Biochemist: What surface of the target does the binder cover?

Structural biologist: A patch of strands and neighbouring loops on Anaphase-promoting complex subunit 10 from Pancrustacea, mixing hydrophobic and charged side chains. The structures and binding effects are all computed rather than measured, so they may be mistaken.

Biochemist: Here is the target: MDTYWQSDGQLPHLVNIQFHRKTSISQIYIYTDYKLDESYTPSRISIRAGSHFNDLQELQIVDLTEPTGWVAIPIKDGSVKSIRTFMLQIAVISNHQNGRDTHMRQIRIHAPVEGRHYPLELFADISLESI

And here is the starting design, an 84-residue minibinder: DDDIQRIERRLYWYKDGIKIYAYIIIIENSKGEYALSVAYKEENETRQTPDIFFFPKKEDLIEQLEEMAEQGENVSEVLEEVKQ

The two are predicted to dock like this:
Amino acid sequence: MDTYWQSDGQLPHLVNIQFHRKTSISQIYIYTDYKLDESYTPSRISIRAGSHFNDLQELQIVDLTEPTGWVAIPIKDGSVKSIRTFMLQIAVISNHQNGRDTHMRQIRIHAPVEGRHYPLELFADISLESI
Amino acid sequence: DDDIQRIERRLYWYKDGIKIYAYIIIIENSKGEYALSVAYKEENETRQTPDIFFFPKKEDLIEQLEEMAEQGENVSEVLEEVKQ
Repeated sequence: MDTYWQSDGQLPHLVNIQFHRKTSISQIYIYTDYKLDESYTPSRISIRAGSHFNDLQELQIVDLTEPTGWVAIPIKDGSVKSIRTFMLQIAVISNHQNGRDTHMRQIRIHAPVEGRHYPLELFADISLESI
Repeated sequence: DDDIQRIERRLYWYKDGIKIYAYIIIIENSKGEYALSVAYKEENETRQTPDIFFFPKKEDLIEQLEEMAEQGENVSEVLEEVKQ
């Protein structure tokens, strides 16, 4: 996929994903292409989750070095392999080569594998912003 | 101002005799940029996983939806709505 959002404004750049129902998340994938994006390529990402904007907690920080392709970010909280959350925030803290703006390409969010069927329920409002 | 237009649809179709559900959300922001969220689920699976795509302009989104329609996904109504 060769499409992307180009951020504007100051770092950090935020992708806010707000689910209508509490959603189980086990893994996040972010598509990157350092050769195409160069200084627009994220170098440090903060993953945050919570019930609403004022309740976000940082789950992990991920450093990326010249990434290409899908970067897998498993949810880590000791022995717990997933979270249930209403809001997921993917924050680009810095870019390669001290770039100001980010190319945000494709994001994939995986729920844990469960034995029980649930209705199709994944509803998300998505917003893109810079602070 | 950020979410000027939103399209939300729950769809299904059949592929090789298997019923496939999709939940589609399309959001346009004030800069004319688009996000497409697609969560697929086969009838008997417990897992659904949104794929989120970003498009700098409407033509890119239309191209993606056309490709999905060519693959047999039931997105013709969504595509028409976007083309308005």

Trial 1 mutates the binder with I25M, P50W and P56V. What happens?

Structural biologist: Predicted binding is greatly improved, and this becomes the incumbent. The start has no reliable docking arrangement. Now W50, in binder strand 4, lies against target I17, F19, I109, L122, A124 and I126, and hydrogen-bonds backbone to backbone with I109. M25 meets target D125 and I126, while V56 grazes Y4, W5 and Q6. Proline lacks an amide hydrogen, so removing P50 may permit strand pairing, though no mutation is isolated.

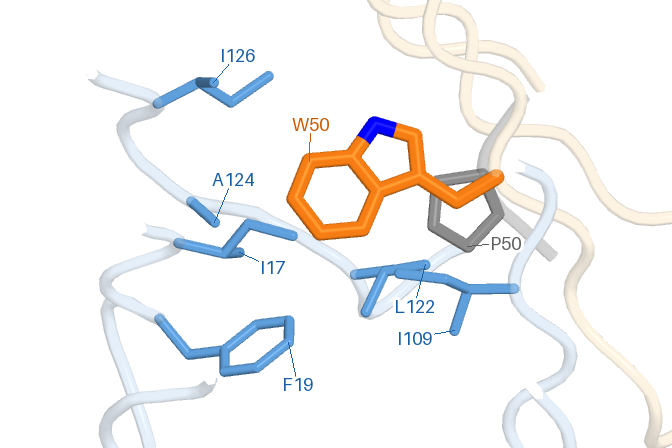
P50W among target I17, F19, I109, L122, A124 and I126, with the old side chain gray, the new one orange and target residues blue. Dashes in these pictures mark polar contacts in a single prediction; the discussion ignores those that don't recur across predictions.

Biochemist: What about trial 2, with Y21V, E33Q and D51F?

Structural biologist: This is expected to be a much weaker binder. In strand 4, D51 forms a salt bridge with target R108; phenylalanine rests against R108 and W70 but cannot pair with the charge. V21 gives up the tyrosine's contact with target P119, while Q33 keeps the hydrogen bond to W5. Either loss could contribute.

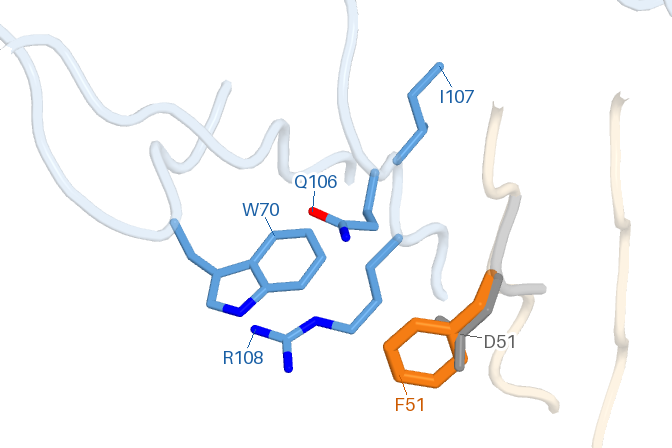
D51F near target W70, Q106, I107 and R108.

Biochemist: Trial 3 is M25K.

Structural biologist: Predicted binding is essentially unchanged, so the incumbent stays. This strand 2 position swaps contact with target D125 and I126 for a salt bridge to D125. However, binder R6 loses its own bridge to D125, so the lysine may simply replace an existing partner.

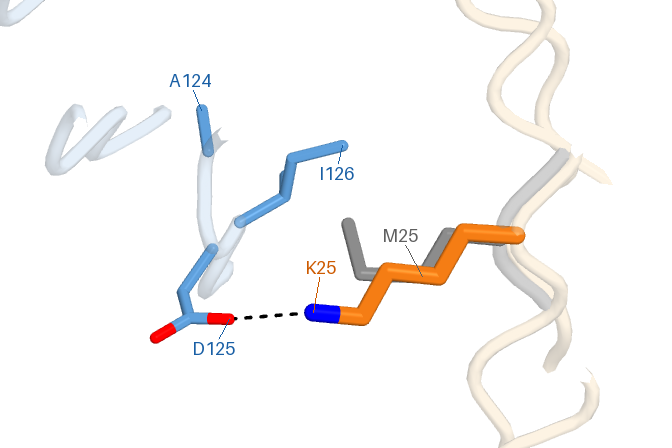
M25K beside target A124, D125 and I126.

Biochemist: And D51G in trial 4?

Structural biologist: It is predicted to weaken binding severely. The salt bridge to target R108 disappears, leaving glycine just brushing I107, and binder K41 loses a hydrogen bond to the backbone of target Y118. This single mutation shows that position 51 matters in the models. The lost charge pair would fit both D51G and D51F, although glycine may also loosen the strand.

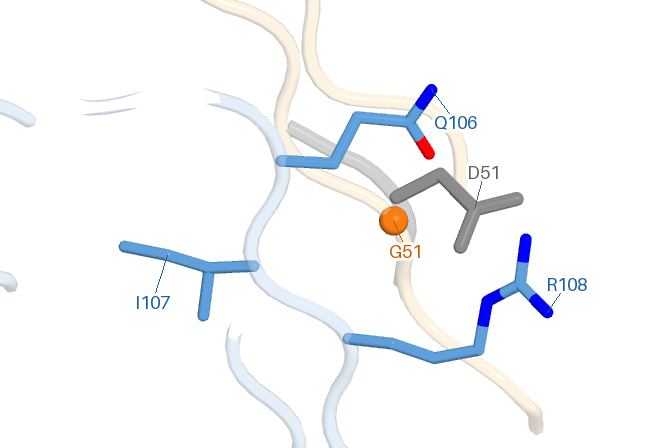
D51G near target Q106, I107 and R108.

Biochemist: Trial 5 combines D3L and I27F.

Structural biologist: The pair is predicted to strengthen binding and joins the incumbent. D3, in the binder's opening loop, has no lasting contact, whereas leucine nestles against target I126 and L128 and makes a backbone hydrogen bond with I126. Binder D1 gains one with L128. F27 touches I126, as isoleucine does. Covering this hydrophobic strand plausibly outweighs losses such as the bridge from binder R6 to target D125, but the mutations share the credit.

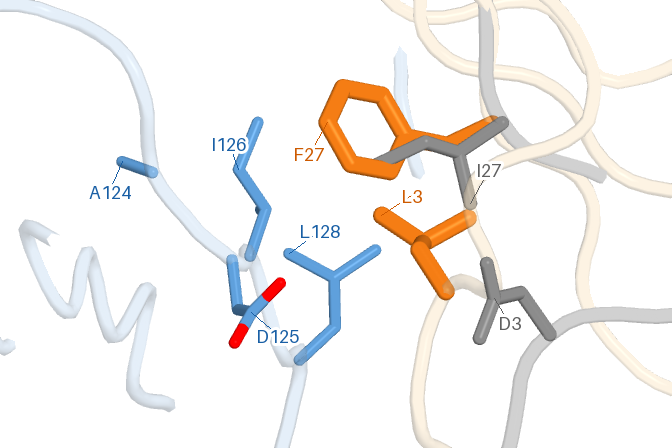
D3L and I27F near target A124, D125, I126 and L128, with the old binder superimposed on the new pose.

Biochemist: How do D2Y and R10Q fare in trial 6?

Structural biologist: They leave predicted binding about where it is, and neither is kept. Binder D2 sits near the like-charged target E129; tyrosine removes that pairing, hydrogen-bonds to Q18 and touches S127. Q10, in strand 1, preserves arginine's contact with target Y118. The contacts look favorable and don't explain the lack of gain.

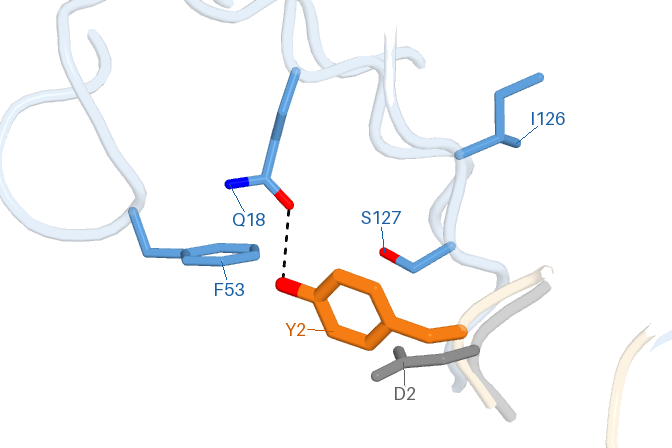
D2Y near the target's Q18, F53, I126 and S127.

Biochemist: Trial 7 makes Y23I.

Structural biologist: No real change in binding is predicted, and the tyrosine stays. Isoleucine at this strand 2 position still meets target F123 and adds L120. Small gains elsewhere come with binder K41 leaving target V113. A nonpolar side chain seems sufficient here, with or without a ring.

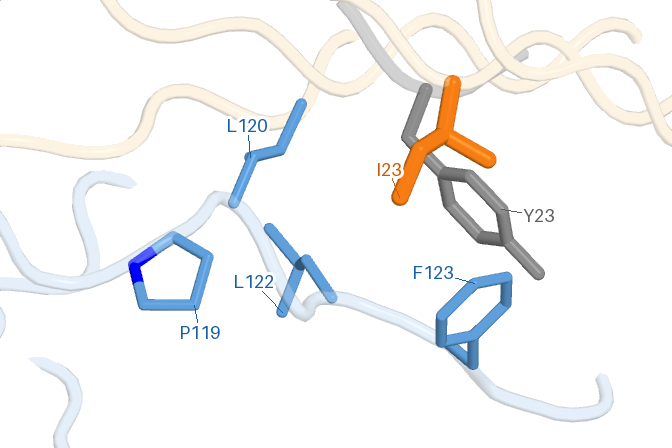
Y23I beside target P119, L120, L122 and F123.

Biochemist: What does L11M do in trial 8?

Structural biologist: Predicted binding holds level, so the incumbent stands. Leucine in strand 1 only skims target Y118, and methionine has no persistent partner. Binder T49 gains a hydrogen bond to target H110, to no evident benefit. Position 11 appears peripheral.

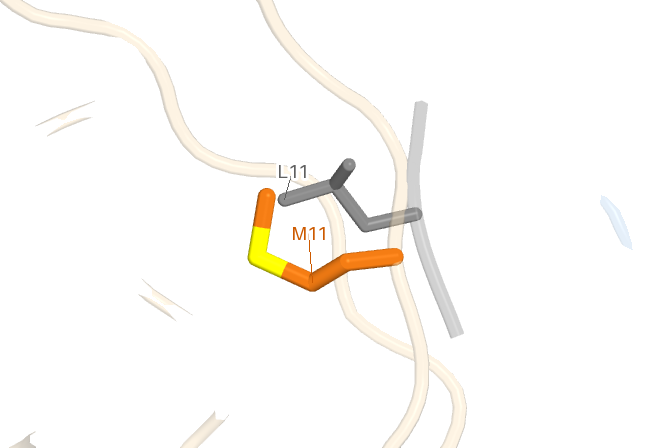
L11M, with no target residue near enough to be drawn.

Biochemist: Trial 9 brings A39S, I52Q and F54I.

Structural biologist: Predicted binding is sharply reduced. The pose shifts and strand 4 slips along its partner: position 52 now pairs with the backbone of target I109 instead of I107, and position 54 with I107 instead of Y4. Glutamine loses isoleucine's contact with target I126, I54 lacks the ring's contacts with Y4, W5 and M104, and S39 leaves P119. The hydrophobic side chains at 52 and 54 may hold the strand in register, though the three mutations cannot be separated.

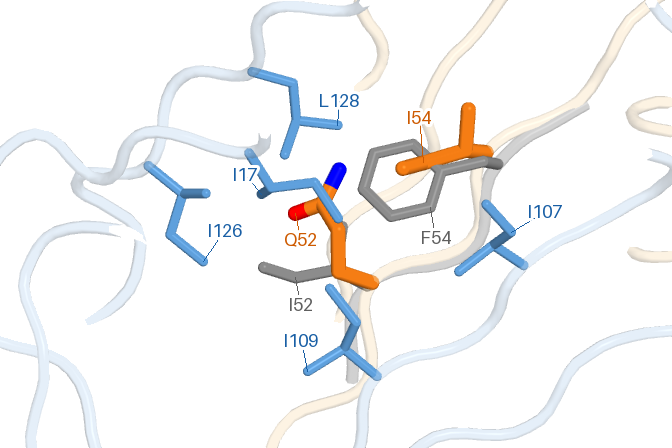
F54I and I52Q near target I17, I107, I109, I126 and L128, with the old binder overlaid on the new pose.

Biochemist: And trial 10, with R10V, A22V and F54L?

Structural biologist: That combination is predicted to impair binding. F54 fills a site lined by target Y4, W5, M104, I107 and L128. Leucine keeps the backbone bond to Y4, but its side chain reaches only W5 and L128. V10 loses target Y118, and V22 loses a faint touch on Y118 and P119. An underfilled site at 54 is a plausible cause, but unproven.

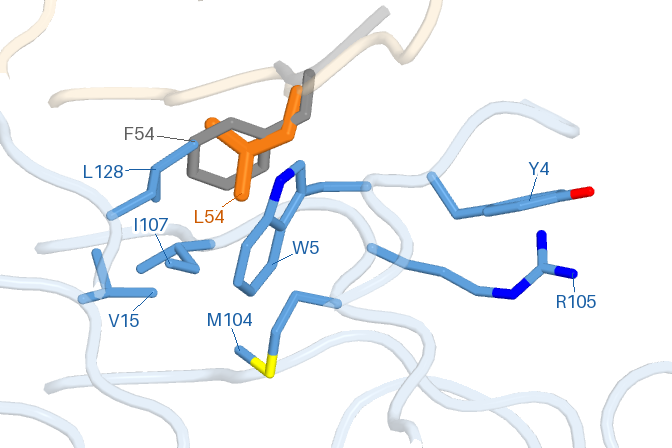
F54L among target Y4, W5, V15, M104, R105, I107 and L128.

Biochemist: Trial 11 is E63Q.

Structural biologist: It should bind about as well as the incumbent, by prediction, and is not adopted. E63, on the binder's helix, scarcely reaches target M1, and glutamine makes no stable contact. This charge seems to matter little to the interface.

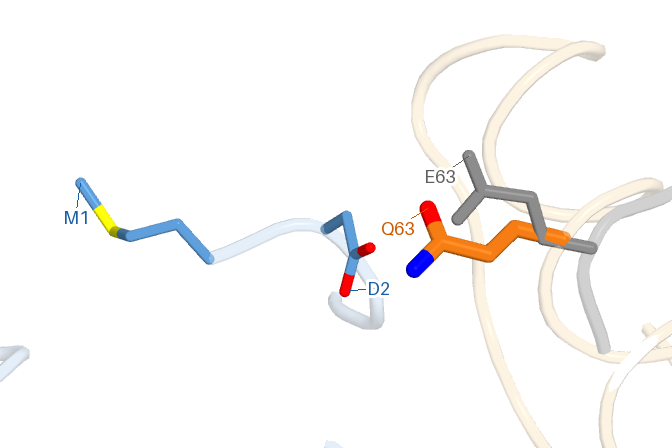
E63Q near target M1 and D2.

Biochemist: What comes of K41S, F53I and F54Y in trial 12?

Structural biologist: They are predicted to weaken binding greatly. In strand 3, short S41 only glances off target V113, which lysine lies against. I53 retains target Q106 and adds T3. Y54 keeps all of phenylalanine's contacts and adds a backbone bond to R105. Placing a hydroxyl among hydrophobic residues could be costly, but the contacts don't account for so large a drop.

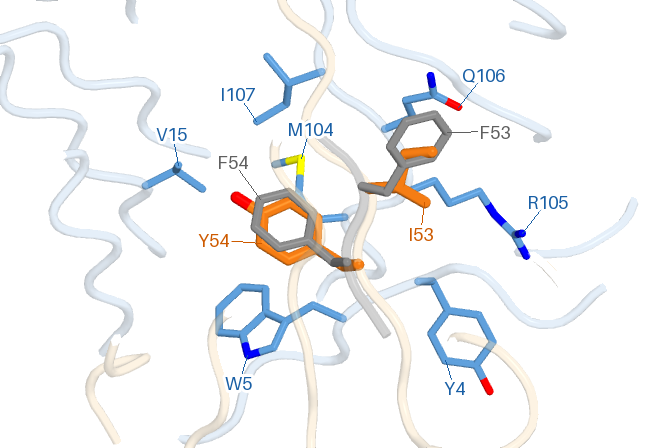
F54Y and F53I near target Y4, W5, V15, M104, R105, Q106 and I107.

Biochemist: Trial 13 tries R10F.

Structural biologist: Predicted binding is effectively the same, and arginine remains. The side chain trades target Y118 for F123, one aromatic neighbour for another. Together with R10Q, this suggests that binder position 10 does not need a positive charge.

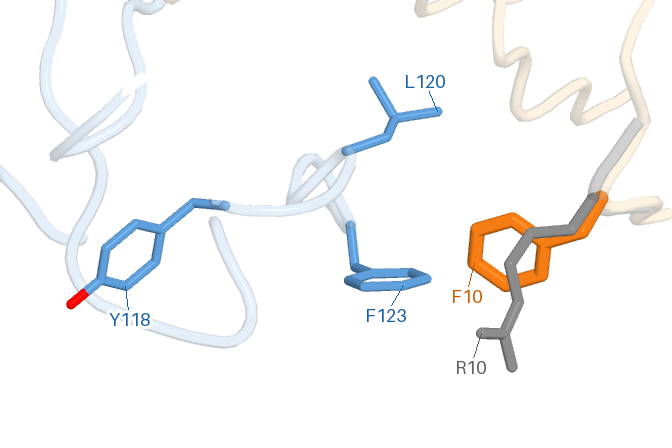
R10F near target Y118, L120 and F123.

Biochemist: Trial 14 groups R10K, A22I and F55Y.

Structural biologist: The result is expected to be a far weaker binder. K10 leaves target Y118 and hardly reaches F123, I22 merely brushes L120, and Y55 touches T3 just as phenylalanine does. These modest changes don't explain the outcome, especially as R10F also leaves Y118. Both trials that enlarge A22 fare poorly, so crowding in strand 2 is possible, but neither isolates it.

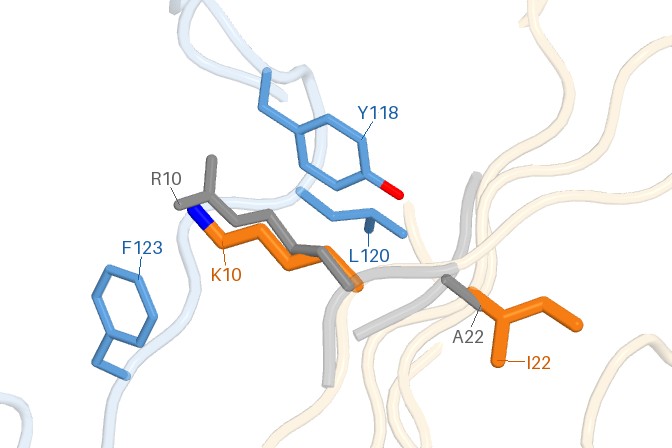
R10K and A22I near target Y118, L120 and F123.

Biochemist: How about W50I in trial 15?

Structural biologist: It is predicted to improve binding and becomes the incumbent. Isoleucine keeps the backbone bond to target I109 and the contact with L122, giving up tryptophan's wider spread over I17, F19, I109 and A124. Meanwhile binder I52 gains target I17, and F54 gains V15. The smaller side chain, whose branching suits a strand, may let its neighbours settle closer.

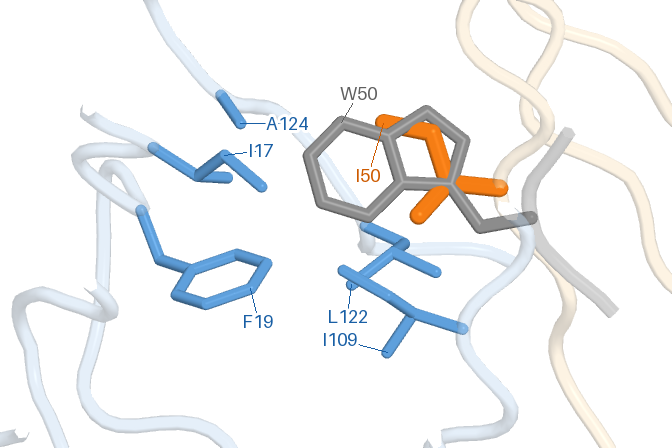
W50I among target I17, F19, I109, L122 and A124.

Biochemist: Trial 16 pairs D1P with F27N.

Structural biologist: Predicted binding is reduced, so both are dropped. Proline loses the backbone hydrogen bond from binder position 1 to target L128, and polar N27 is left with only a slight touch on I126. Binder L3 also loses L128, and I52 loses I126. The hydrophobic cover over this strand appears to loosen, through either mutation or both.

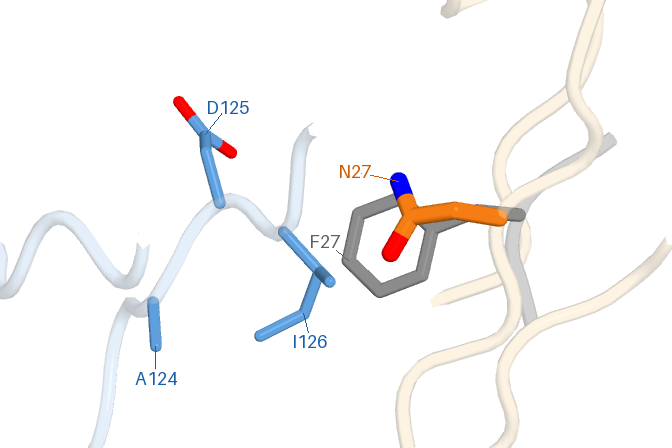
F27N beside target A124, D125 and I126.

Biochemist: Which design is best overall?

Structural biologist: The one from trial 15, carrying D3L, I25M, I27F, P50I and P56V relative to the start. It has a confidently modelled interface and is expected to be a much stronger binder than the starting design.

Its sequence is: DDLIQRIERRLYWYKDGIKIYAYIMIFENSKGEYALSVAYKEENETRQTIDIFFFVKKEDLIEQLEEMAEQGENVSEVLEEVKQ

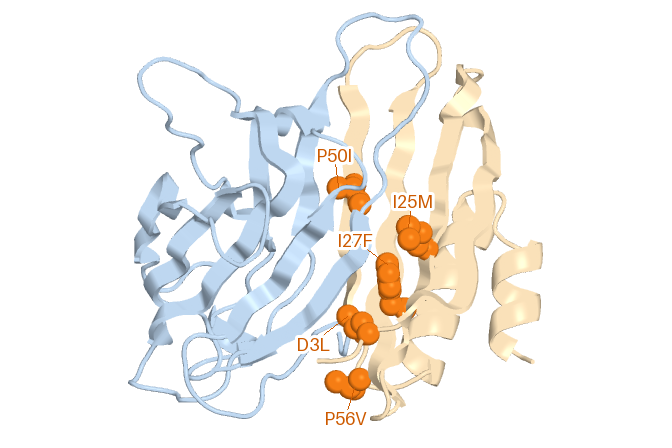
The whole final complex, with the target pale blue, the binder pale orange and side chains that differ from the start as orange spheres.

Biochemist: So what does this target want from a binder?

Structural biologist: The predictions favor a strand running from binder positions 48 to 54, paired by backbone hydrogen bonds with target A111, I109, I107 and Y4. Along it they favor isoleucine over tryptophan at 50, aspartate at 51 facing target R108, a hydrophobic residue at 52, and phenylalanine at 54 in the site around target W5, M104 and I107. Nonpolar side chains at binder positions 3 and 27 cover target I126, with L3 also reaching L128. Positions 10, 11, 23, 25 and 63 tolerate some substitution.

The clearest thing to avoid is losing D51. Combined mutations also argue, less firmly, against proline at 50, polar residues at 27 or 52, replacing F54 and enlarging A22. An added salt bridge or a broader contact need not improve predicted binding, and the fit of the whole strand seems to count for more.